A nanobody against a SWIM zinc finger protein

A tyrosine lies on a β-strand of the target, a SWIM zinc finger family protein from Cytophagales, and the starting nanobody sits over it. Nothing here was measured at the bench: both the structures and the effects on binding are computed.

Target sequence: MLSFTEFEEDIPEKILERGLDYYENRQVEEVEKMGENEFSALVMGSEEYEVYVKIEKDFVTEYACTCPFDYGDVCKHIVAVLFYIRDADPDDFDTSTTSAQLALVFNEISEEEIRNFLLNNLKRNRKLREIFFDEFG

Starting nanobody: EVQLVESGGGLVQPGGSLRLSCAASGYTVGTNSMGWYRQAPGKGREFVAAIFSNGYTMYADSVKGRFTISRDNSKNTVYLQMNSLRAEDTAVYYCAAFEGGSGGAGYWGQGTQVTVSS

Co-folded model of the target and the binder:
Amino acid sequence: MLSFTEFEEDIPEKILERGLDYYENRQVEEVEKMGENEFSALVMGSEEYEVYVKIEKDFVTEYACTCPFDYGDVCKHIVAVLFYIRDADPDDFDTSTTSAQLALVFNEISEEEIRNFLLNNLKRNRKLREIFFDEFG
Amino acid sequence: EVQLVESGGGLVQPGGSLRLSCAASGYTVGTNSMGWYRQAPGKGREFVAAIFSNGYTMYADSVKGRFTISRDNSKNTVYLQMNSLRAEDTAVYYCAAFEGGSGGAGYWGQGTQVTVSS
């Protein structure tokens, strides 16, 4: 059982040190609260990894990471996300405004502006371009 | 006791498709989280896909757009639809359940072999 407030006590020291390093170097990004107890995050390592955690009261009841070296227990990326969530201002997790803000912006700009934005970013971002070709190419 | 039984593996050519199934007993698929992991010879077990209790799904970058995880609550079964298979997808695929008090993958099936070879 993994404590949210004291998870350091349950995690091997080497993994904990690596996770703290990731958090302190600002490698945890795009943390979103997806419900009352559920969070997703992007962790920037050698590649981009997605982390999911579910926290009920004082316990982390579900967690997963897309990294290729998940040994079935807590990895450094999950640790980094736990540090982030524990240190964060509770108001940082209002996800209802993100979707609404995106919808408002998309409704206000023209199709030509959207097209030009996409083309410019596709030219400059290999990862996005690869996603685009996989979806539409 | 939780039991997970994978099926649907086999030999397939590059570009082909397979659907893996994971039948669960002692564990309710519809209200709990499930995932798929794989292990190629001589390598560690790596994450493939998960479907969480709230319906949220995650995929490894290497399989996004090609693999789809789903569940059928009436059959207490989780599926992995694998399309556009590549040689690099060759591995033993394991079903995983997150119940067991750890919060992570606590139960594993025995695995099903997927071989992608011309």

Numbering is sequential along each chain and follows no antibody convention. At the outset, the binder's CDR2 residues Phe52, Tyr56 and Met58 all rest against that tyrosine, the target's Tyr52. Ser33 in CDR1 hydrogen-bonds to target Glu62, the CDR3 backbone bonds to target Tyr63, and the framework touches the loop bearing target Thr66 and Pro68. Each trial makes one mutation in the working design, the best so far.

Trial 1. With Phe98 to Leu in CDR3, the binder is predicted to outperform the starting design. The phenylalanine only grazes target Ala64, and the leucine makes no lasting contact, so the benefit is probably indirect. Removing the ring may let neighbouring loops settle: binder Ser33 now packs on target Glu62, the backbone of binder Ser53 bonds to that glutamate, and binder Asn54 bonds to target Tyr52. Binder Gly103 loses its backbone bond to target Tyr63. Leu98 enters the working design.

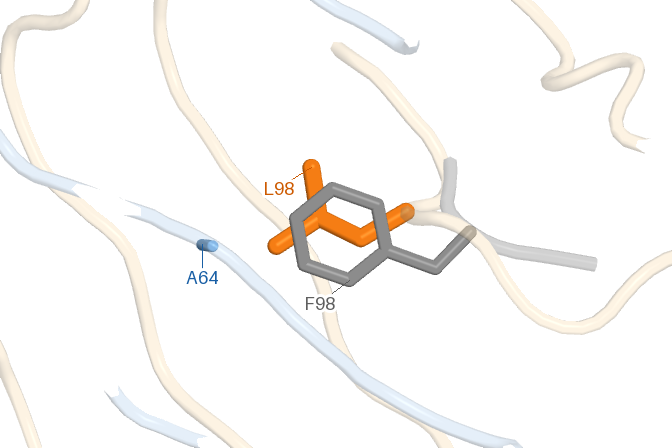
Phe98 to Leu beside target Ala64, with the old side chain in gray, the new one in orange and target residues in blue. These views use one predicted model apiece and draw its polar contacts as dashes; a bond that most other predictions lack is treated as absent in the text.

Trial 2. Taken on its own, Phe52 to Ile in CDR2 appears in the model to disfavor binding strongly. The phenylalanine spans target Tyr52 and Ala64, whereas the shorter, β-branched isoleucine reaches only the tyrosine. Binder Ser33 also stops packing on target Glu62, and binder Ser53 loses its bonds to target Lys54 and Glu62. The cost may lie in this wider disturbance, and Phe52 stays.

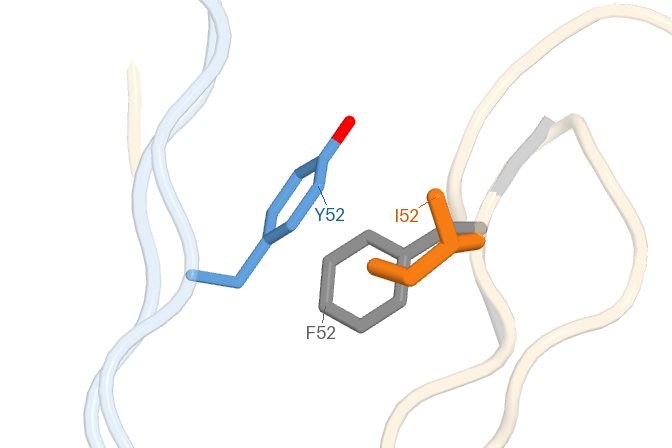
Phe52 to Ile near target Tyr52, with the old binder laid onto the new pose.

Trial 3. Tyr56 to Thr in CDR2 is predicted to be highly detrimental relative to the working design. The tyrosine lies across target Met34, Ser40, Glu50 and Tyr52 and hydrogen-bonds to Glu50. With threonine, no reliable binding arrangement emerges, so there are no new contacts to interpret. Threonine retains a hydroxyl but presumably has too little reach and surface to replace the ring. Tyr56 is kept.

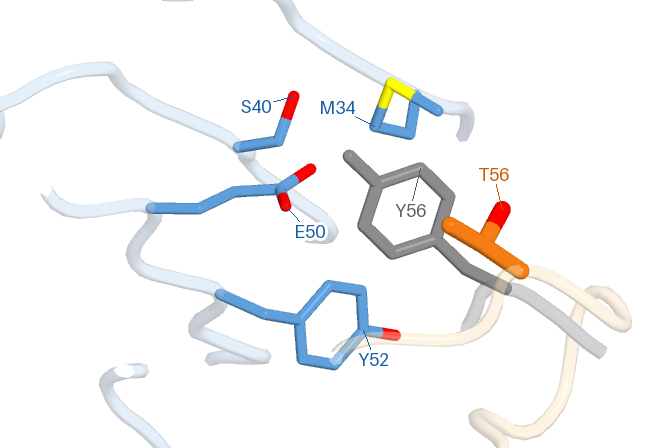
Tyr56 to Thr, shown with target Met34, Ser40, Glu50 and Tyr52.

Trial 4. Gly100 to Lys in CDR3 leaves predicted binding flat against the working design. The glycine makes a main-chain hydrogen bond with target Thr61, while the lysine packs on target Tyr63 instead, and framework Glu46 regains contact with target Pro68. This looks like an even exchange, with no salt bridge to reward the added charge. The mutation is not carried forward.

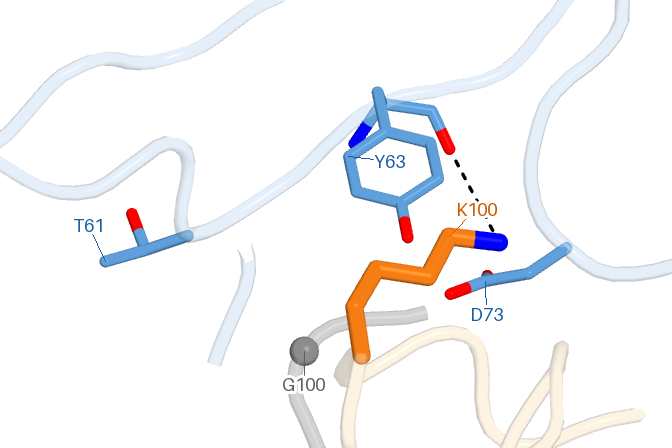
Gly100 to Lys near target Thr61, Tyr63 and Asp73, with the old binder laid onto the new pose.

Trial 5. With Gly103 to Val in CDR3, the binder is expected to track the working design closely. The glycine has no persistent contact at this stage. Valine packs against target Gly72, and binder Phe52 picks up target Glu62. There is evidently room for a side chain, but this small one seems to add too little to matter, so the glycine remains.

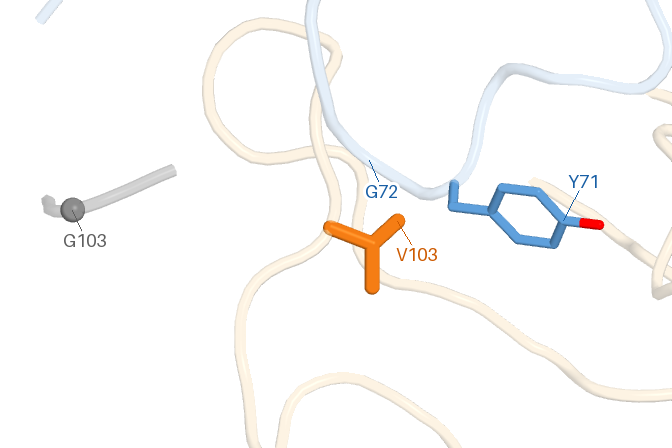
Gly103 to Val near target Tyr71 and Gly72, with the old binder laid onto the new pose.

Trial 6. With Ser53 to His in CDR2, the binder is predicted to fall far short of the working design. The serine hydrogen-bonds to target Lys54 and Glu62, engaging the latter through its backbone too. Histidine bonds to target Glu38 and Lys54 and packs on the lysine, but gives up Glu62. Binder Ser33 stops packing on Glu62, binder Asn54 loses its bond to target Tyr52, and binder Tyr56 no longer packs on target Glu50. The larger side chain seems to disrupt more than it supplies, and Ser53 stays.

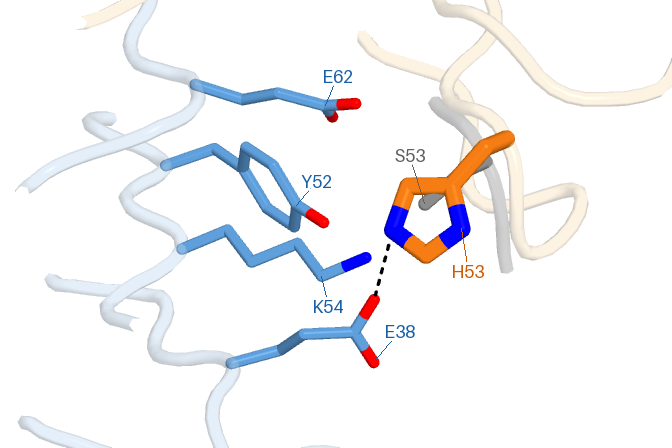
Ser53 to His among target Glu38, Tyr52, Lys54 and Glu62.

Trial 7. By itself, Gly103 to Phe appears to favor binding in the model. Where glycine has no settled partner, phenylalanine packs on target Ala64 and makes a main-chain bond with target Gly72. The ring plausibly covers a hydrophobic spot that valine could not reach. Binder Gly101 now pairs with the backbone of target Tyr63, and binder Leu98 and Glu46 pack on target Glu62 and Pro68, respectively. Meanwhile, binder Ser33 stops packing on Glu62, and binder Ser53 gives up bonds to target Lys54 and Glu62. Phe103 joins Leu98 in the working design.

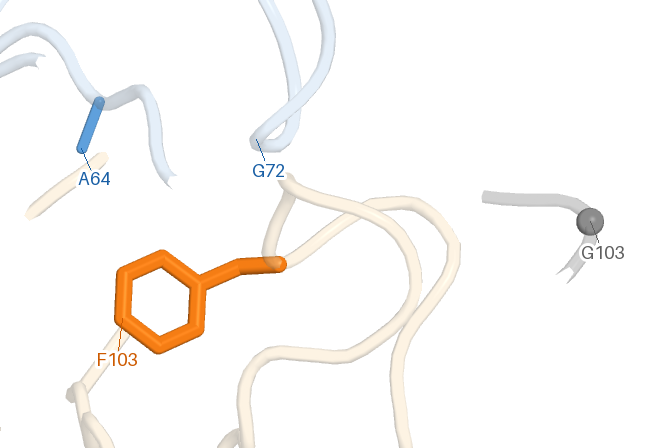
Gly103 to Phe beside target Ala64 and Gly72, with the old binder laid onto the new pose.

Trial 8. Ser53 to His, now alongside Phe103, is predicted to be neutral for binding. Here the serine only brushes target Lys54 and Glu62. Histidine bonds to target Glu38 and Tyr52 and packs on Glu38 and Lys54, while binder Tyr56 again loses its packing on target Glu50. The contrast with trial 6 suggests that replacing the serine costs little once its hydrogen bonds have already gone. The working design is unchanged.

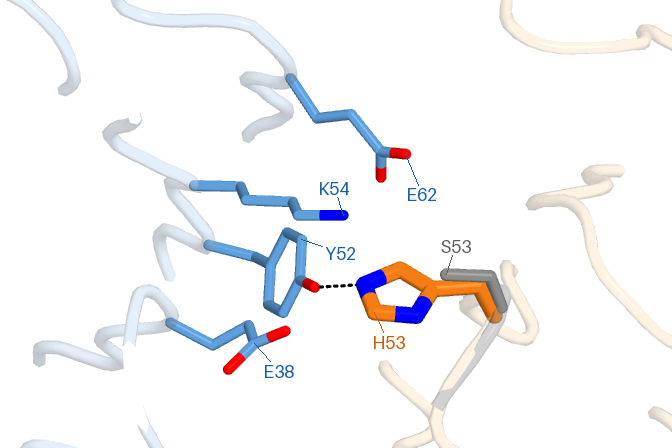
Ser53 to His in the Phe103 background, with target Glu38, Tyr52, Lys54 and Glu62.

Trial 9. Tyr56 to Asn sends predicted binding sharply down from the working design. The tyrosine's broad packing and its bond to target Glu50 give way to glancing contact with target Met34 and Glu38. Binder Asn54 gains a bond to Glu38, but distant contacts fail: framework Tyr37 and Glu46 leave target Tyr71 and Pro68, and binder Gly104 loses its main-chain bond to target Gly72. The ring probably helps position the whole nanobody, and it is retained.

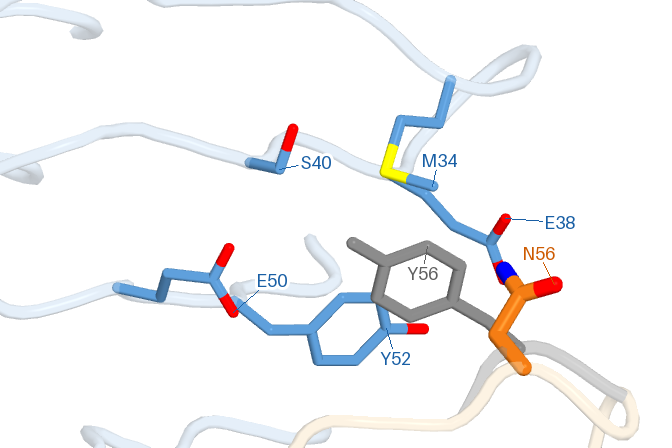
Tyr56 to Asn, shown with target Met34, Glu38, Ser40, Glu50 and Tyr52.

Trial 10. Carrying Phe52 to Ile in the Phe103 background, the binder is expected to keep pace with the working design. Isoleucine again holds target Tyr52 and loses Ala64. Binder Tyr56 loses its hold on target Glu50, which forms a salt bridge with binder Lys64, and binder Asn54 bonds to target Glu38. The difference from trial 2 may be that Phe103 now covers Ala64, and that the Ser53 bonds are no longer there to lose. With no gain, Phe52 remains.

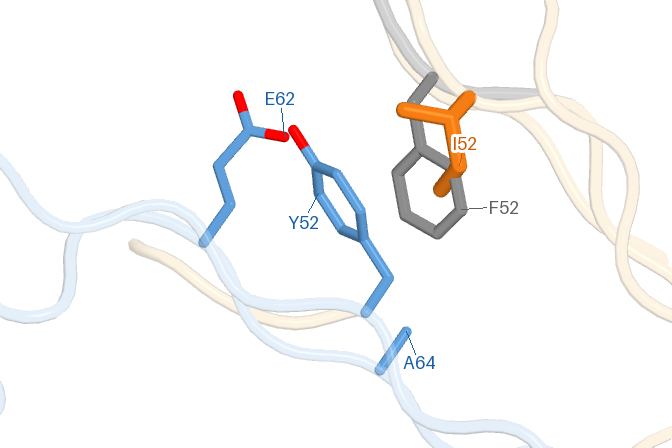
Phe52 to Ile in the Phe103 background, near target Tyr52, Glu62 and Ala64.

Trial 11. With Leu98 to Tyr, the binder is predicted to underperform the working design by a wide margin. Leucine packs on target Glu62, and tyrosine keeps this while adding packing on target Thr61 and a bond to the backbone of target Tyr63. These contacts do not explain the loss. Together with trial 1, it suggests that a six-membered ring is too bulky here. Leu98 is kept.

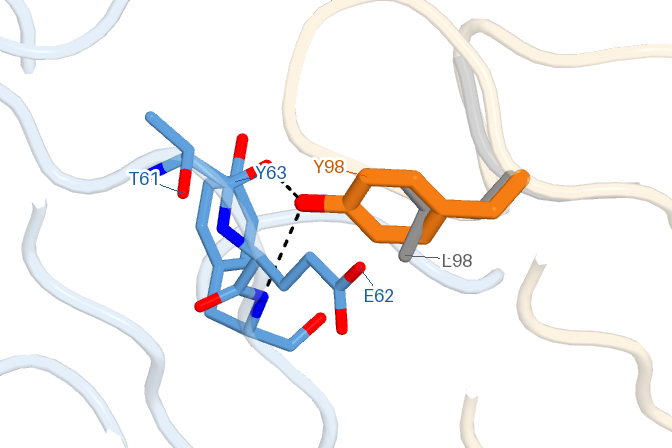
Leu98 to Tyr beside target Thr61, Glu62 and Tyr63.

Trial 12. As a single change, Gly104 to Thr in CDR3 appears to favor binding in the prediction. Glycine's main-chain bond with target Gly72 is replaced by only light contact with Gly72 and Asp73. Binder Ser102 starts to pack on target Asp73, while framework Tyr37 and Arg45 leave target Tyr71. The contacts offer no clear reason for the gain, though a β-branched residue might usefully stiffen this glycine-rich loop. Thr104 joins Leu98 and Phe103 in the working design.

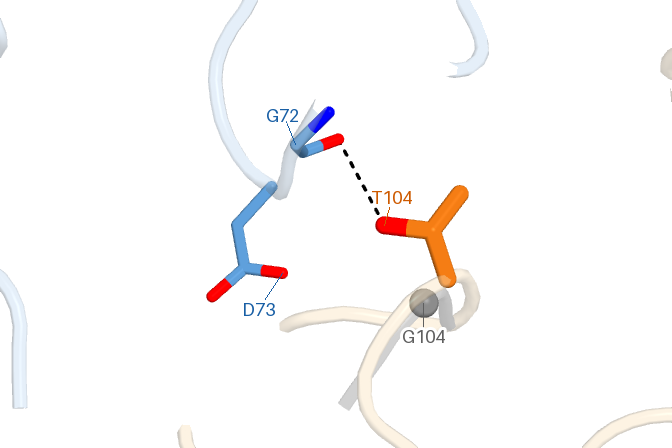
Gly104 to Thr near target Gly72 and Asp73, with the old binder laid onto the new pose.

Trial 13. Gly101 to Ile in CDR3 is predicted to be very damaging relative to the working design. The glycine pairs with the backbone of target Tyr63, whereas isoleucine merely skims target Leu2 and Tyr63. The nanobody shifts on the target, and binder Tyr56 and Ser102 lose their packing on target Glu50 and Asp73, respectively. A branched side chain probably prevents the close approach that backbone pairing requires, so Gly101 stays.

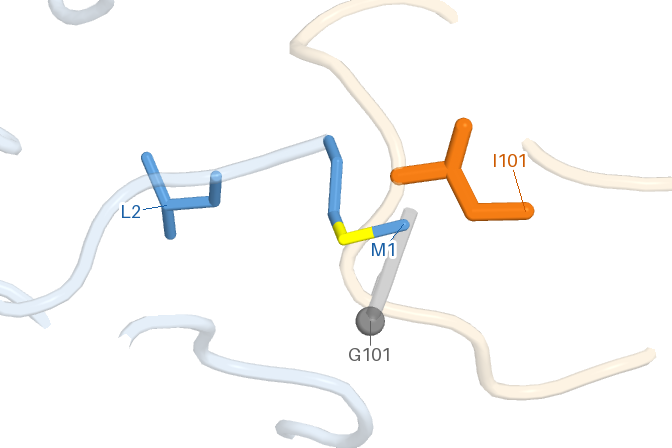
Gly101 to Ile near target Met1 and Leu2, with the old binder laid onto the new pose.

Trial 14. Tyr56 to Glu brings computed binding far below that of the working design. In place of the tyrosine's contacts with target Met34, Ser40, Glu50 and Tyr52, the model finds no dependable docking. A carboxylate near Glu50 could be repelled, but uncharged threonine and asparagine also fare badly, so loss of the ring is the likelier common cause. The tyrosine remains.

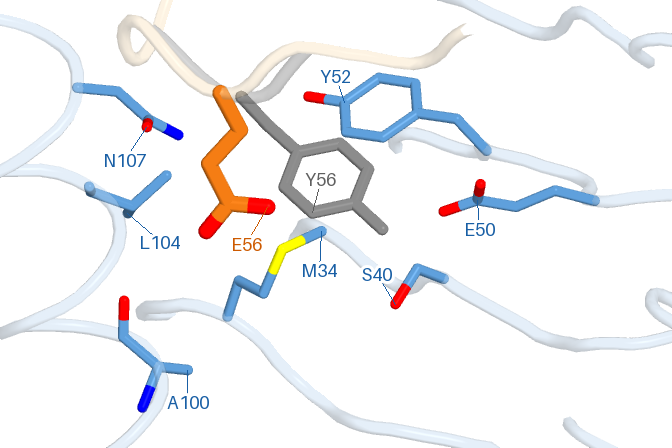
Tyr56 to Glu near target Met34, Ser40, Glu50 and Tyr52, with the variant laid onto the earlier design's pose.

Trial 15. With Phe52 to Met, the binder is expected to stay level with the working design. Methionine packs on target Tyr52 and Ala64 just as phenylalanine does. In this background, hydrophobic bulk seems sufficient without an aromatic ring. The mutation is not adopted.

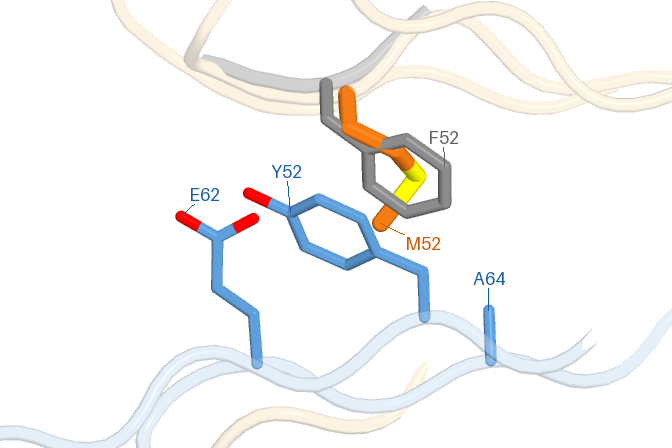
Phe52 to Met beside target Tyr52, Glu62 and Ala64.

Trial 16. With Leu98 to His, the binder is predicted to perform much like the working design. Histidine gives up leucine's packing on target Glu62 and only grazes target Thr61. Hydrogen bonds may compensate: the backbones of binder Ser53 and Gly101 engage target Glu62 and Thr61, respectively, and binder Ser102 trades packing on target Asp73 for a bond to it. This smaller ring seems to fit where tyrosine does not, but Leu98 stays.

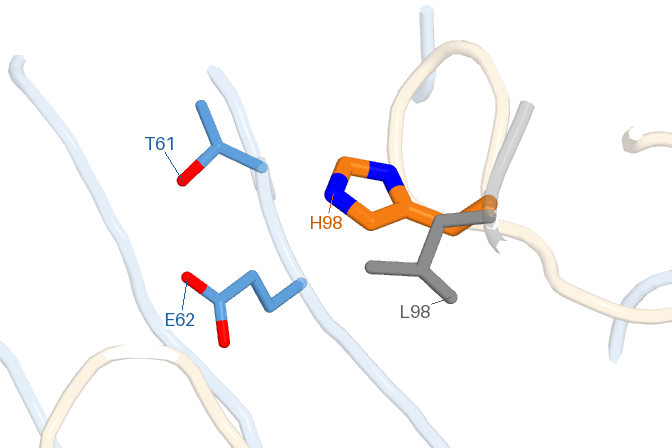
Leu98 to His beside target Thr61 and Glu62.

The best design overall comes from trial 12 and carries Phe98 to Leu, Gly103 to Phe and Gly104 to Thr. It is predicted to bind far better than the start, with a confidently modelled interface.

Final nanobody: EVQLVESGGGLVQPGGSLRLSCAASGYTVGTNSMGWYRQAPGKGREFVAAIFSNGYTMYADSVKGRFTISRDNSKNTVYLQMNSLRAEDTAVYYCAALEGGSFTAGYWGQGTQVTVSS

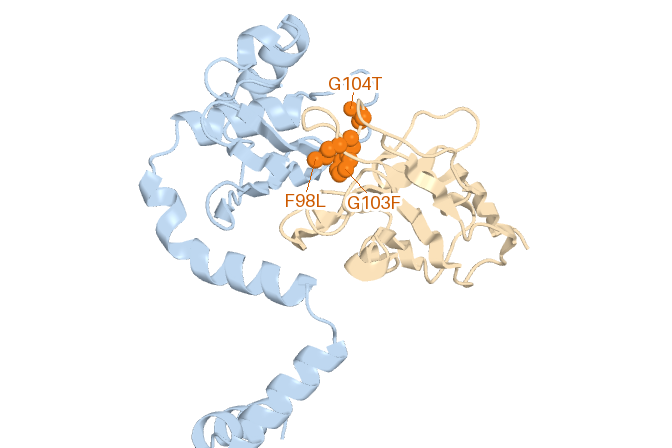
The final complex, with the target in pale blue, the binder in pale orange and side chains that differ from the start as orange spheres.

For this target, the predictions favor a CDR2 that covers the strand surface around target Tyr52. Binder position 56 is best served by tyrosine, packing broadly and bonding to target Glu50; threonine, asparagine and glutamate all do far worse. Position 52 suits phenylalanine or methionine, with isoleucine tolerated only once Phe103 is present, and the same condition applies to histidine in place of Ser53. Binder Met58 packs widely on the strands, and framework Arg71 forms a salt bridge with target Glu108, but neither was varied.

In CDR3, the predictions favor an aromatic ring at 103 against target Ala64, threonine at 104, and glycine at 101 for backbone pairing with target Tyr63. Position 98 accepts a medium-sized residue, leucine or histidine. They argue against phenylalanine or tyrosine at 98, branched bulk at 101 and, most consistently, trading Tyr56 for a smaller polar side chain.